# Tuning a nanobody against a DUF3293 protein

The target is a DUF3293 domain-containing protein from Acetobacteraceae bacteria, and the sequence used here may be just one domain of it.

Target sequence: MTSPLVAAYRRSTYEAAGAAARIGRRSAAVDALLARLGVWEGGFVTAWNPYSRPMPRGWNDRMLARLRETARRLPLVEGKGGAKGWQERHLLVGGDPRRIAVLAHRFRQVAIVAVRRGQAARLVMLRPQCPSGNRSSDLNRL

Starting nanobody: QVQLVESGGGLVQPGRSLRLSCAASGYTSNIYLMAWYRQAPGKQRELVASIYRGGATEYADSVKGRFTISRDNGKNTVYLQMNSLKPEDTAVYYCNVNSSDYWGQGTQVTVSS

Predicted complex (target, then binder):
């Protein structure tokens, strides 16, 4: 039922400023961090490894810097996401998760982790898994 | 280029005070979280105090009531007023911004008779 990609996100921990989130779990520490940032909600977002494809560290960090610059008017702190044996740098960005999702989509990300004070962290998929097969001219309708 | 420059450390006797400063430069975006950490020899770096852009603060239990963190509006500078210093406060003190993994050289604080 759950795709391997979604399962990988659900096994991961997302952390910023000493506060940790896991999908499907509430976190008092994340709630407090959001309150201190002056927001009710936000999202963990990265620009590393677009479409979940590994890229060199230097390239990944340059993309994250561009994401940071694009989000410069939103509250943000540095963070990370990952599991044992691997990590990606992230930002925790304060504000509307729909806005953060648009930002993540521009950086070719497939998901963000949305957070809201008093609620469980949730996975927001930005793009469905690309189906196989042709879609363009072979989709004939008269 | 991002830089963090800590200053204000020194050697003082127990019960005395020091005021640390840290200037952050090279940032093109707002700094939402500024913090002081410290690291004693053989120990891991630990959070001492943090301050958010909106004024909310956090303190390690070991420094509550003795240390005060503050920040200067518009200068990207964070301060740590350290009163009633104890030998246990001996460490290199580092500032940090936005919980990043970038660290300056730090400033040494030594509290000794």
């Amino acid at each position: 039922m759950t795709s391997p990609l979604v399962a990988a996100y659900r096994r991961s921990t997302y952390e910023a400023a000493g506060a940790a989130a896991r999908i499907g779990r509430r976190s008092a520490a994340v709630d407090a961090l959001l309150a201190r940032l002056g927001v009710w909600e936000g999202g963990f977002v990265t620009a590393w490894n677009p479409y979940s494809r590994p890229m060199p560290r230097g390239w990944n960090d340059r993309m994250l810097a561009r994401l940071r610059e694009t989000a410069r008017r939103l509250p943000l702190v540095e963070g990370k996401g990952g599991a044992k044996g691997w990590q990606e740098r992230h930002l925790l960005v304060g504000g509307d998760p729909r806005r953060i999702a648009v930002l993540a989509h521009r950086f070719r990300q497939v998901a963000i982790v949305a957070v809201r004070r008093g609620q469980a962290a949730r996975l927001v998929m930005l793009r469905p898994q690309c189906p196989s097969g042709n879609r363009s001219s072979d989709l004939n309708r008269l | 280029q991002v830089q963090l420059v800590e200053s204000g450390g020194g050697l003082v006797q127990p019960g005395r005070s020091l005021r640390l400063s840290c200037a952050a430069s090279g940032y093109t975006s707002n700094i939402y979280l500024m913090a002081w950490y410290r690291q004693a020899p053989g120990k891991q770096r630990e959070l001492v105090a943090s301050i958010y852009r909106g004024g909310a603060t956090e303190y390690a239990d070991s420094v509550k009531g003795r240390f005060t963190i503050s920040r200067d509006n518009g200068k990207n500078t964070v301060y740590l007023q350290m009163n009633s210093l104890k030998p246990e406060d001996t460490a290199v003190y580092y500032c940090n911004v936005n919980s990043s993994d970038y660290w300056g050289q730090g400033t040494q604080v030594t509290v000794s008779s």

Both chains are numbered sequentially, without an antibody numbering scheme. The site on the target included a helix carrying Leu33, Arg36 and Leu37, a loop with Arg72, Leu74 and Pro75, and a strand with Val77 and Glu78. At the start, the nanobody's CDR2 loop lay on the helix, CDR1 spanned the loop and strand, and CDR3 met the strand and the target's Ala17.

Each round changed the parent, meaning the best design up to that point. All structures were predicted, and every effect came from comparing those computed interfaces, not from measurement.

## Round 1: Tyr52 to His, Ser100 to Gln

Carrying Tyr52 to His and Ser100 to Gln, the nanobody was predicted to be a far weaker binder than the parent. In CDR2, Tyr52 had rested against the target's Leu33, Arg36 and Leu37, while Ser100 in CDR3 only grazed the target's Glu78. The variant could not be placed reliably. A smaller, more polar ring may have covered the leucines poorly, but the two changes could not be judged separately.

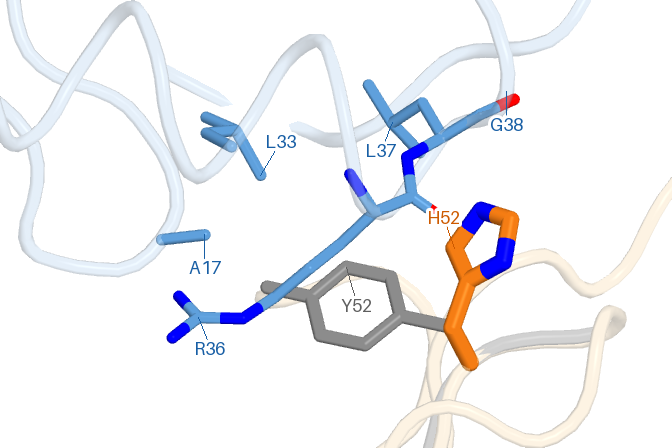
Tyr52 to His, laid onto the parent's pose near target Leu33, Arg36 and Leu37, with the old side chain gray, the new one orange and target residues blue. Throughout, dashed lines are the polar contacts of just the one model drawn; the text goes by what most predictions agree on, which may be fewer bonds.

## Round 2: Glu58 to Gln, Asp101 to Thr

The variant with Glu58 to Gln and Asp101 to Thr was predicted to bind more avidly than the parent, and it became the new parent. In CDR2, Gln58 still leaned on the target's Arg36 but gave up the salt bridge that glutamate had made. In CDR3, Asp101 had brushed the target's Arg89, and Thr101 brushed both Arg89 and Glu78. The nanobody's Ser99 loosened its contact with the target's Ala17.

Removing a negative charge near the target's Glu78 may have helped, though neither change was tested alone. A design could evidently lose a salt bridge and still come out ahead.

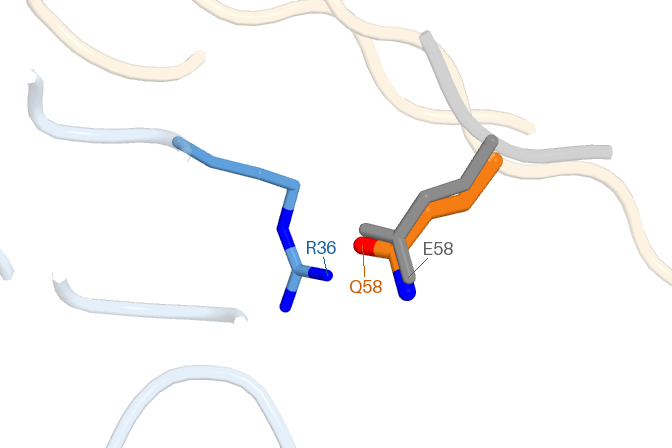
Glu58 to Gln beside target Arg36.

## Round 3: Tyr52 to Arg

With Tyr52 changed to Arg, affinity was expected to fall sharply. No dependable binding pose emerged. In this parent, the tyrosine ring covered the target's Leu33, Arg36 and Leu37, and a flexible, positive side chain was presumably a poor substitute in that spot beside Arg36.

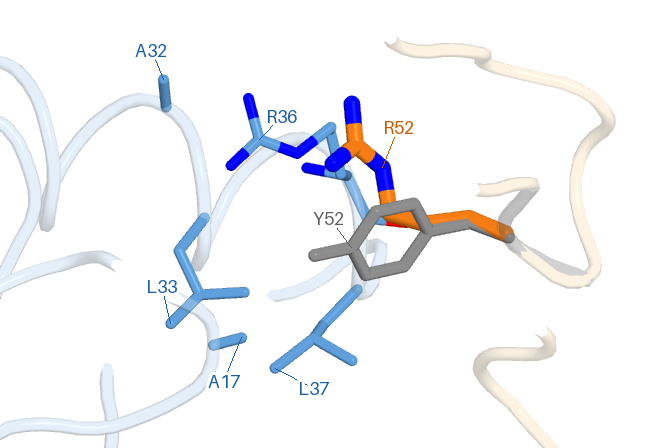
Tyr52 to Arg, laid onto the parent's pose near target Leu33, Arg36 and Leu37.

## Round 4: Ala56 to Glu, Asn98 to Ile, Ser100 to Lys

Carrying Ala56 to Glu, Asn98 to Ile and Ser100 to Lys, the nanobody was expected to be a much weaker binder. Ala56 in CDR2 had touched the target's Arg36. In CDR3, Asn98 had shared a backbone hydrogen bond with the target's Glu78, and Ser100 had lain against that same residue. Both new charges looked complementary to their target neighbors, yet the complex became uncertain, and no one change could be blamed.

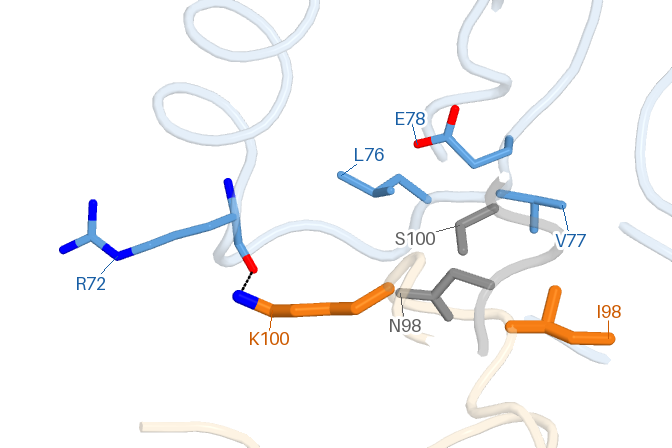
Asn98 to Ile and Ser100 to Lys near target Leu76, Val77 and Glu78.

## Round 5: Ser99 to Gly

The Ser99 to Gly variant was predicted to bind about as well as the parent, which was retained. This CDR3 serine had only skimmed the target's Ala17 and Glu78, and glycine kept just the faint touch on Glu78. The side chain apparently contributed little here.

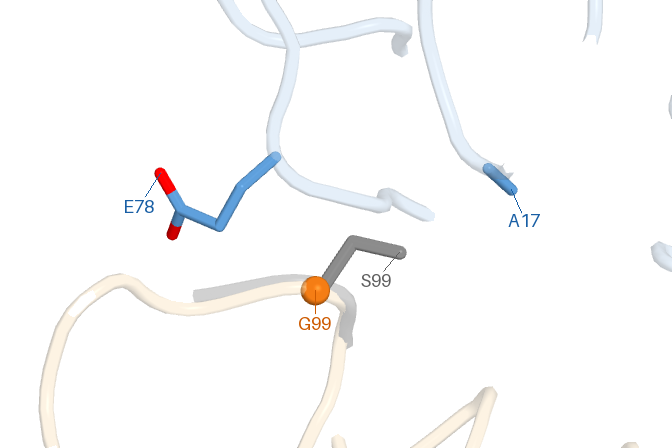
Ser99 to Gly near target Ala17 and Glu78.

## Round 6: Ser99 to Pro

With Ser99 changed to Pro, predicted affinity dropped steeply. The nanobody no longer settled convincingly on the target. Since the serine side chain had been dispensable, the likelier problem was proline itself, which restricts the backbone and could have distorted the neighboring Asn98's hydrogen bond to the target's Glu78.

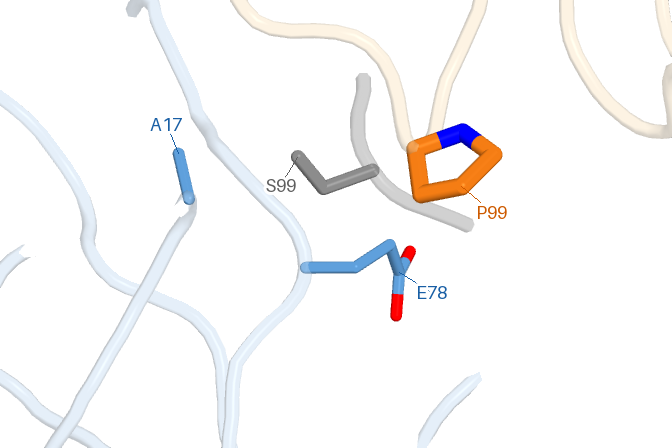
Ser99 to Pro near target Ala17 and Glu78.

## Round 7: Tyr52 to Arg, Thr101 to Phe

Carrying Tyr52 to Arg and Thr101 to Phe, the nanobody was modelled as a far weaker binder than the parent. Thr101 had made only glancing contact with the target's Glu78 and Arg89, and there was no trustworthy pose in which to assess its replacement. Arg52 alone had already had this effect, so the round said little about phenylalanine.

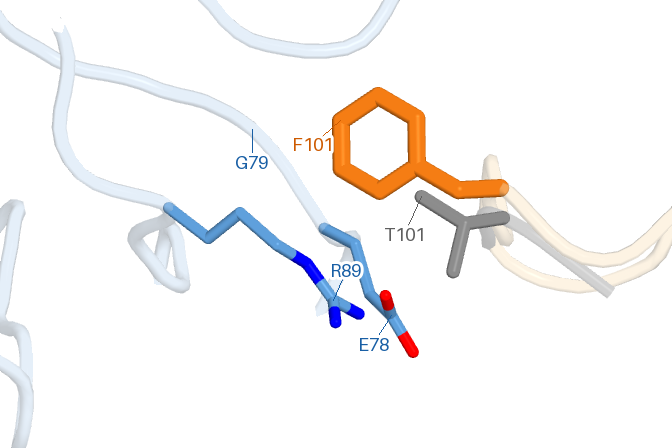
Thr101 to Phe, laid onto the parent's pose near target Glu78, Gly79 and Arg89.

## Round 8: Tyr32 to His, Leu33 to Arg, Tyr52 to Phe

The variant with Tyr32 to His, Leu33 to Arg and Tyr52 to Phe was expected to bind much less avidly. In CDR1, Tyr32 had sat against the target's Leu74 and Pro75, and the nanobody's Leu33 against the target's Val77. The variant's placement was unresolved. Making two hydrophobic contacts more polar was a plausible cause, although Tyr52's lost hydroxyl could also have mattered.

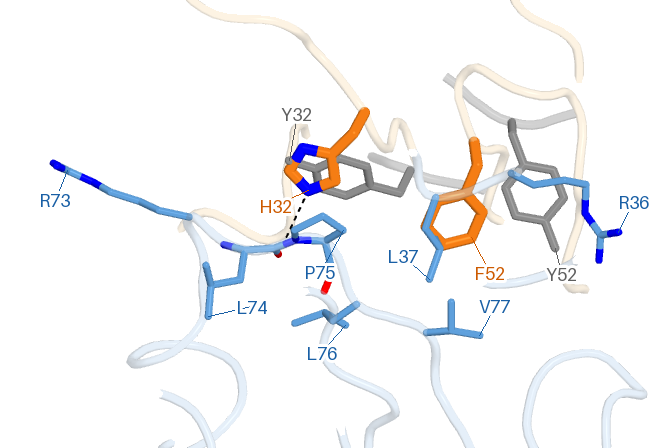
Tyr52 to Phe and Tyr32 to His near target Arg36, Leu37, Leu74 and Pro75.

## Round 9: Tyr32 to Ile

With Tyr32 changed to Ile, computed affinity decreased greatly. The prediction offered no credible complex. Isoleucine is hydrophobic but short and branched, which suggested that the target's Leu74 and Pro75 needed the reach or flat face of a large ring.

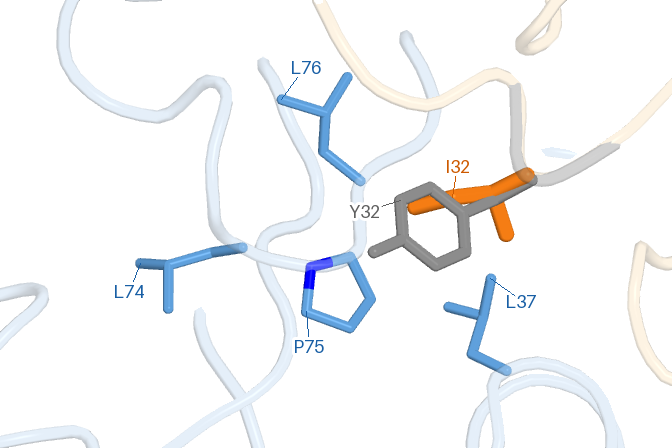
Tyr32 to Ile, laid onto the parent's pose near target Leu37, Leu74 and Pro75.

## Round 10: Tyr32 to Trp, Tyr52 to Arg, Ser99 to Gly

Carrying Tyr32 to Trp, Tyr52 to Arg and Ser99 to Gly, the nanobody was predicted to be a stronger binder, and all three changes went forward.

The pose shifted. Trp32 kept contact with the target's Pro75, traded Leu74 for Leu37, and hydrogen-bonded to the Leu37 backbone. Arg52 lay along the target's Leu37 and Gly38 and hydrogen-bonded to the backbone of Ala35. Gly99 lightly touched the target's Ala17, Val77 and Glu78.

Elsewhere in CDR1, Tyr27 gained a hydrogen bond to the target's Glu78, Asn30 gained one to the target's Arg72 backbone, and Ser29 moved from that arginine to Arg68. In CDR2, Ala56 left the target's Arg36.

Arg52 had been costly alone and Gly99 neutral, so the changes seemed to work jointly. Perhaps the larger tryptophan favored a pose in which arginine could reach the end of the helix, where backbone carbonyls often lack partners.

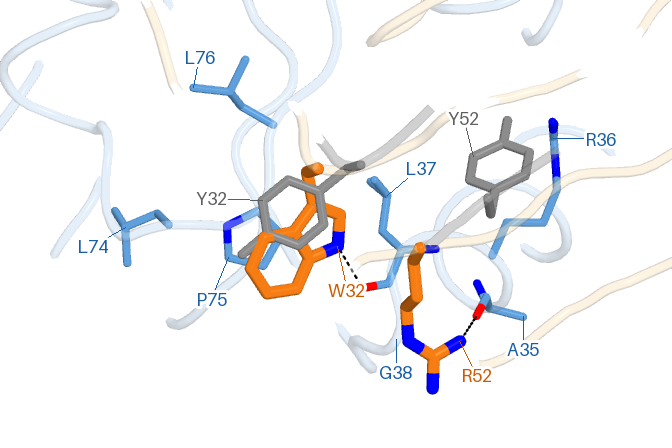
Tyr52 to Arg and Tyr32 to Trp near target Ala35, Leu37, Gly38 and Pro75.

## Round 11: Thr101 to Phe

The Thr101 to Phe variant was expected to bind more avidly, and it took over as parent. In the shifted pose, threonine had no lasting contact with the target, whereas phenylalanine spread across the target's Glu78, Gly79, Lys80 and Arg89. Glycine leaves a strand's surface open, and the long charged side chains nearby have hydrocarbon stems that can cradle a ring. That added packing probably explained the gain, which round 7 had given no sign of.

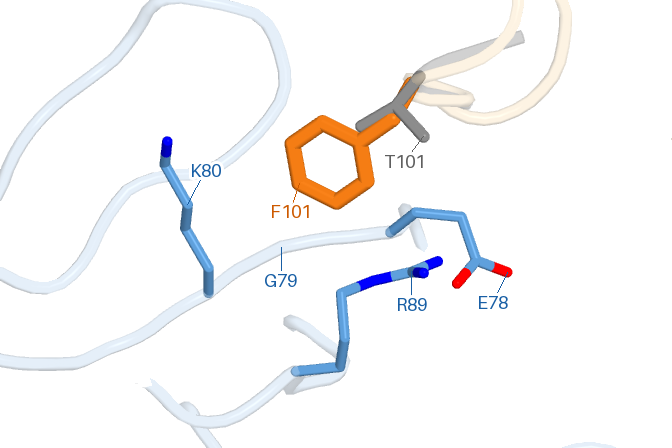
Thr101 to Phe against target Glu78, Gly79, Lys80 and Arg89.

## Round 12: Trp32 to Phe, Asn98 to Trp

With Trp32 changed to Phe and Asn98 to Trp, affinity was expected to fall a long way. No well-defined pose remained. Phenylalanine lacks the ring NH with which Trp32 could bond to the target's Leu37 backbone, and a bulky Trp98 may have crowded the backbone pairing with the target's Glu78. Either could have been responsible.

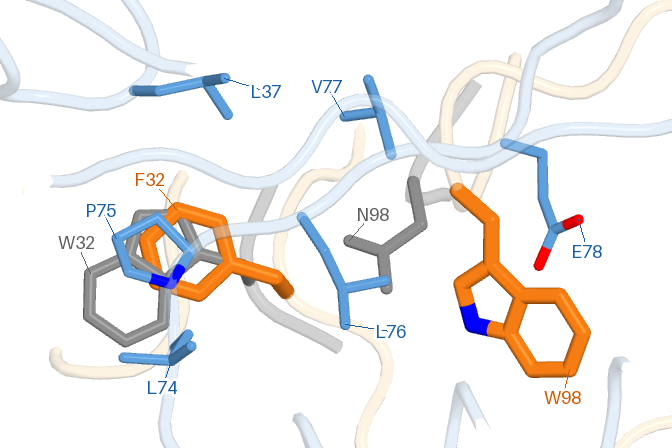
Trp32 to Phe and Asn98 to Trp near target Leu37, Pro75, Val77 and Glu78.

## Round 13: Gly99 to Asp

Carrying Gly99 to Asp, the nanobody was modelled as a much weaker binder. Glycine had sat lightly against the target's Ala17, Val77 and Glu78, but the variant could not be positioned with any certainty. Aspartate would have added both bulk and a negative charge beside Glu78.

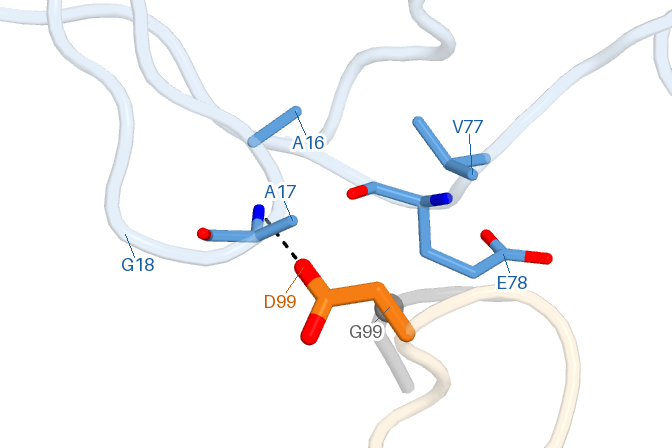
Gly99 to Asp near target Ala17, Val77 and Glu78.

## Round 14: Gln58 to His

The Gln58 to His variant was predicted to bind about as well as the parent and was not carried forward. Histidine rested on the target's Arg36 just as glutamine had, suggesting that either polar, largely uncharged side chain would serve.

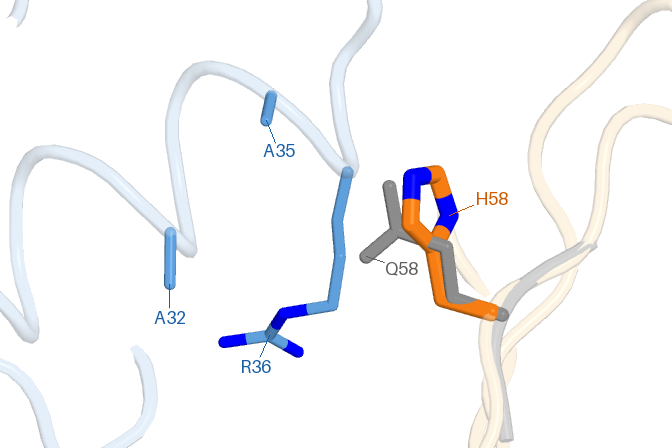
Gln58 to His near target Ala32, Ala35 and Arg36.

## Round 15: Asn98 to Glu

With Asn98 changed to Glu, computed affinity decreased sharply. Glu98 kept the backbone hydrogen bond to the target's Glu78 and added contact with Val77, but brought its negative charge close to that of Glu78. The nanobody's Tyr27 lost both its hydrogen bond and its packing with that target glutamate, and Ser29 came away from the target's Arg68. Repulsion seemed to have unsettled contacts well beyond the changed residue.

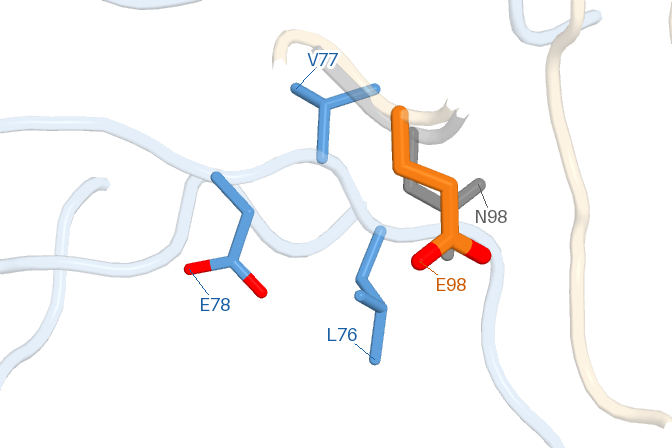
Asn98 to Glu near target Leu76, Val77 and Glu78.

## Round 16: Tyr27 to Leu, Phe101 to Tyr

Carrying Tyr27 to Leu and Phe101 to Tyr, the nanobody was predicted to be a far weaker binder. Tyr27 had lain against the target's Arg68 and Glu78, hydrogen-bonding to the latter, while leucine held on to neither. Tyr101 gained a hydrogen bond to the target's Gly79 backbone and still met Arg89, but no longer covered Glu78 or Lys80. The pose moved, and Trp32 lost its hold on the target's Leu37. The new bond apparently could not repay these losses, whichever change caused them.

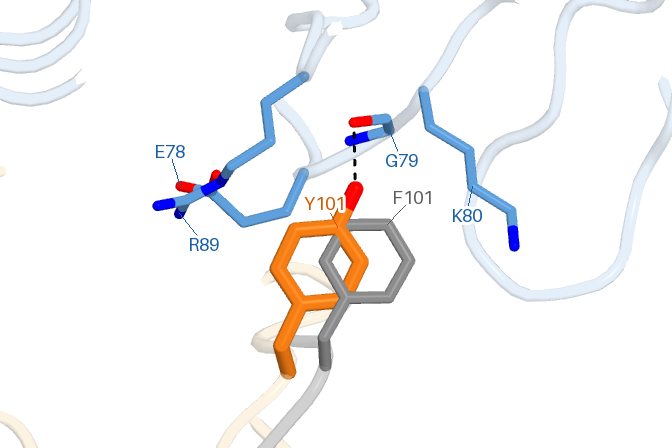
Phe101 to Tyr near target Glu78, Gly79, Lys80 and Arg89.

## Round 17: Leu33 to Arg, Gly99 to Arg

The variant with Leu33 to Arg and Gly99 to Arg was expected to bind far less avidly. The nanobody's Leu33 had nestled among the target's Arg36, Leu37 and Val77, with Gly99 also close to Val77. The predicted complex became unreliable. Two long, positive side chains probably fitted this largely hydrophobic area badly, though their effects were not separated.

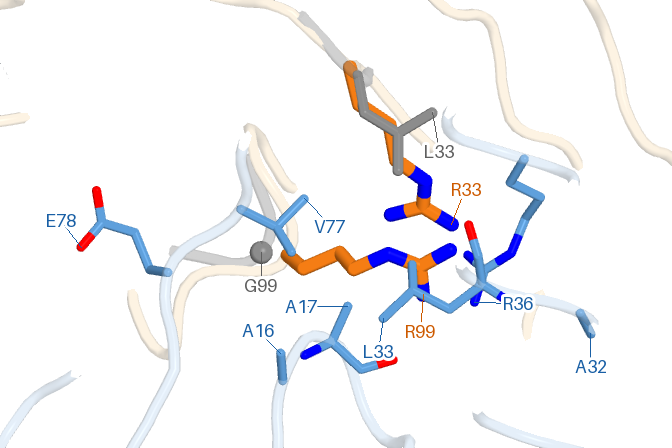
Gly99 to Arg and Leu33 to Arg, laid onto the parent's pose near target Ala17, Arg36, Val77 and Glu78.

## Round 18: Gly99 to Ser

With Gly99 changed back to Ser, predicted affinity fell steeply. Where glycine had made only faint contact, serine hydrogen-bonded to the backbones of the target's Ala17 and Glu78 and pressed against Ala17 and Val77. These added contacts did not explain the loss. The two residues had been interchangeable in round 5, so the shifted pose may have required glycine's small size or backbone freedom.

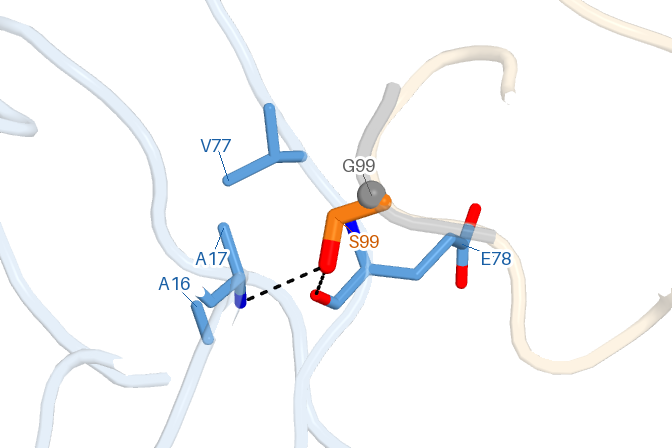
Gly99 to Ser near target Ala17, Val77 and Glu78.

## The resulting design

The best design came from round 11 and carried Tyr32 to Trp, Tyr52 to Arg, Glu58 to Gln, Ser99 to Gly and Thr101 to Phe, that last position having begun as Asp. Its interface was modelled with confidence, and it was predicted to bind far better than the starting nanobody.

Final sequence: QVQLVESGGGLVQPGRSLRLSCAASGYTSNIWLMAWYRQAPGKQRELVASIRRGGATQYADSVKGRFTISRDNGKNTVYLQMNSLKPEDTAVYYCNVNGSFYWGQGTQVTVSS

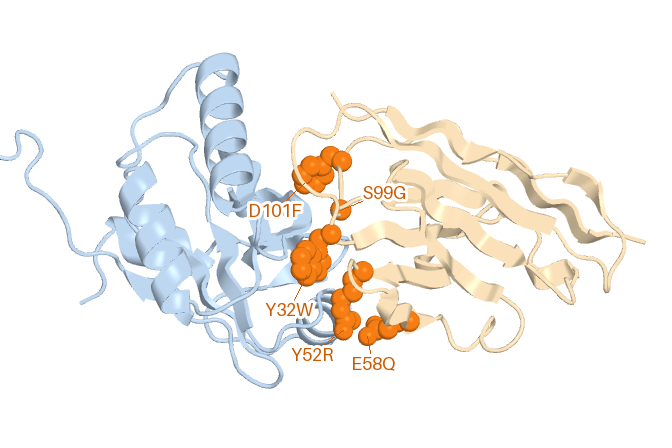
The whole final complex, with the target pale blue, the nanobody pale orange and the side chains that differ from the start as orange spheres.

## What this target wants from a binder

At the target's helix, the predictions favored a large aromatic at nanobody position 32, with tryptophan covering the target's Leu37 and Pro75 and bonding to the Leu37 backbone. Arg52 suited the end of that helix, but only in designs that also had Trp32 and Gly99. The nanobody's Leu33 supplied hydrophobic contact between helix and strand, while Gln58 or His58 joined framework Leu47 against the target's Arg36.

Along the target's strand, the favored arrangement surrounded Glu78 with uncharged partners from the nanobody: Tyr27 for a hydrogen bond, Asn98 for backbone pairing, Gly99 for room, and Phe101 for packing that extended to the target's Gly79, Lys80 and Arg89. The nanobody's Ser29 and Asn30 added contacts with the target's Arg68 and Arg72.

The predictions argued against acidic residues at nanobody positions 98 and 99, proline at 99, and even serine there once the pose had shifted. Smaller side chains at 32 also fared badly, as did Arg33, though most of these were tried only alongside other changes. Throughout, an extra hydrogen bond or salt bridge was a poorer guide to predicted binding than how well a side chain suited the whole pose.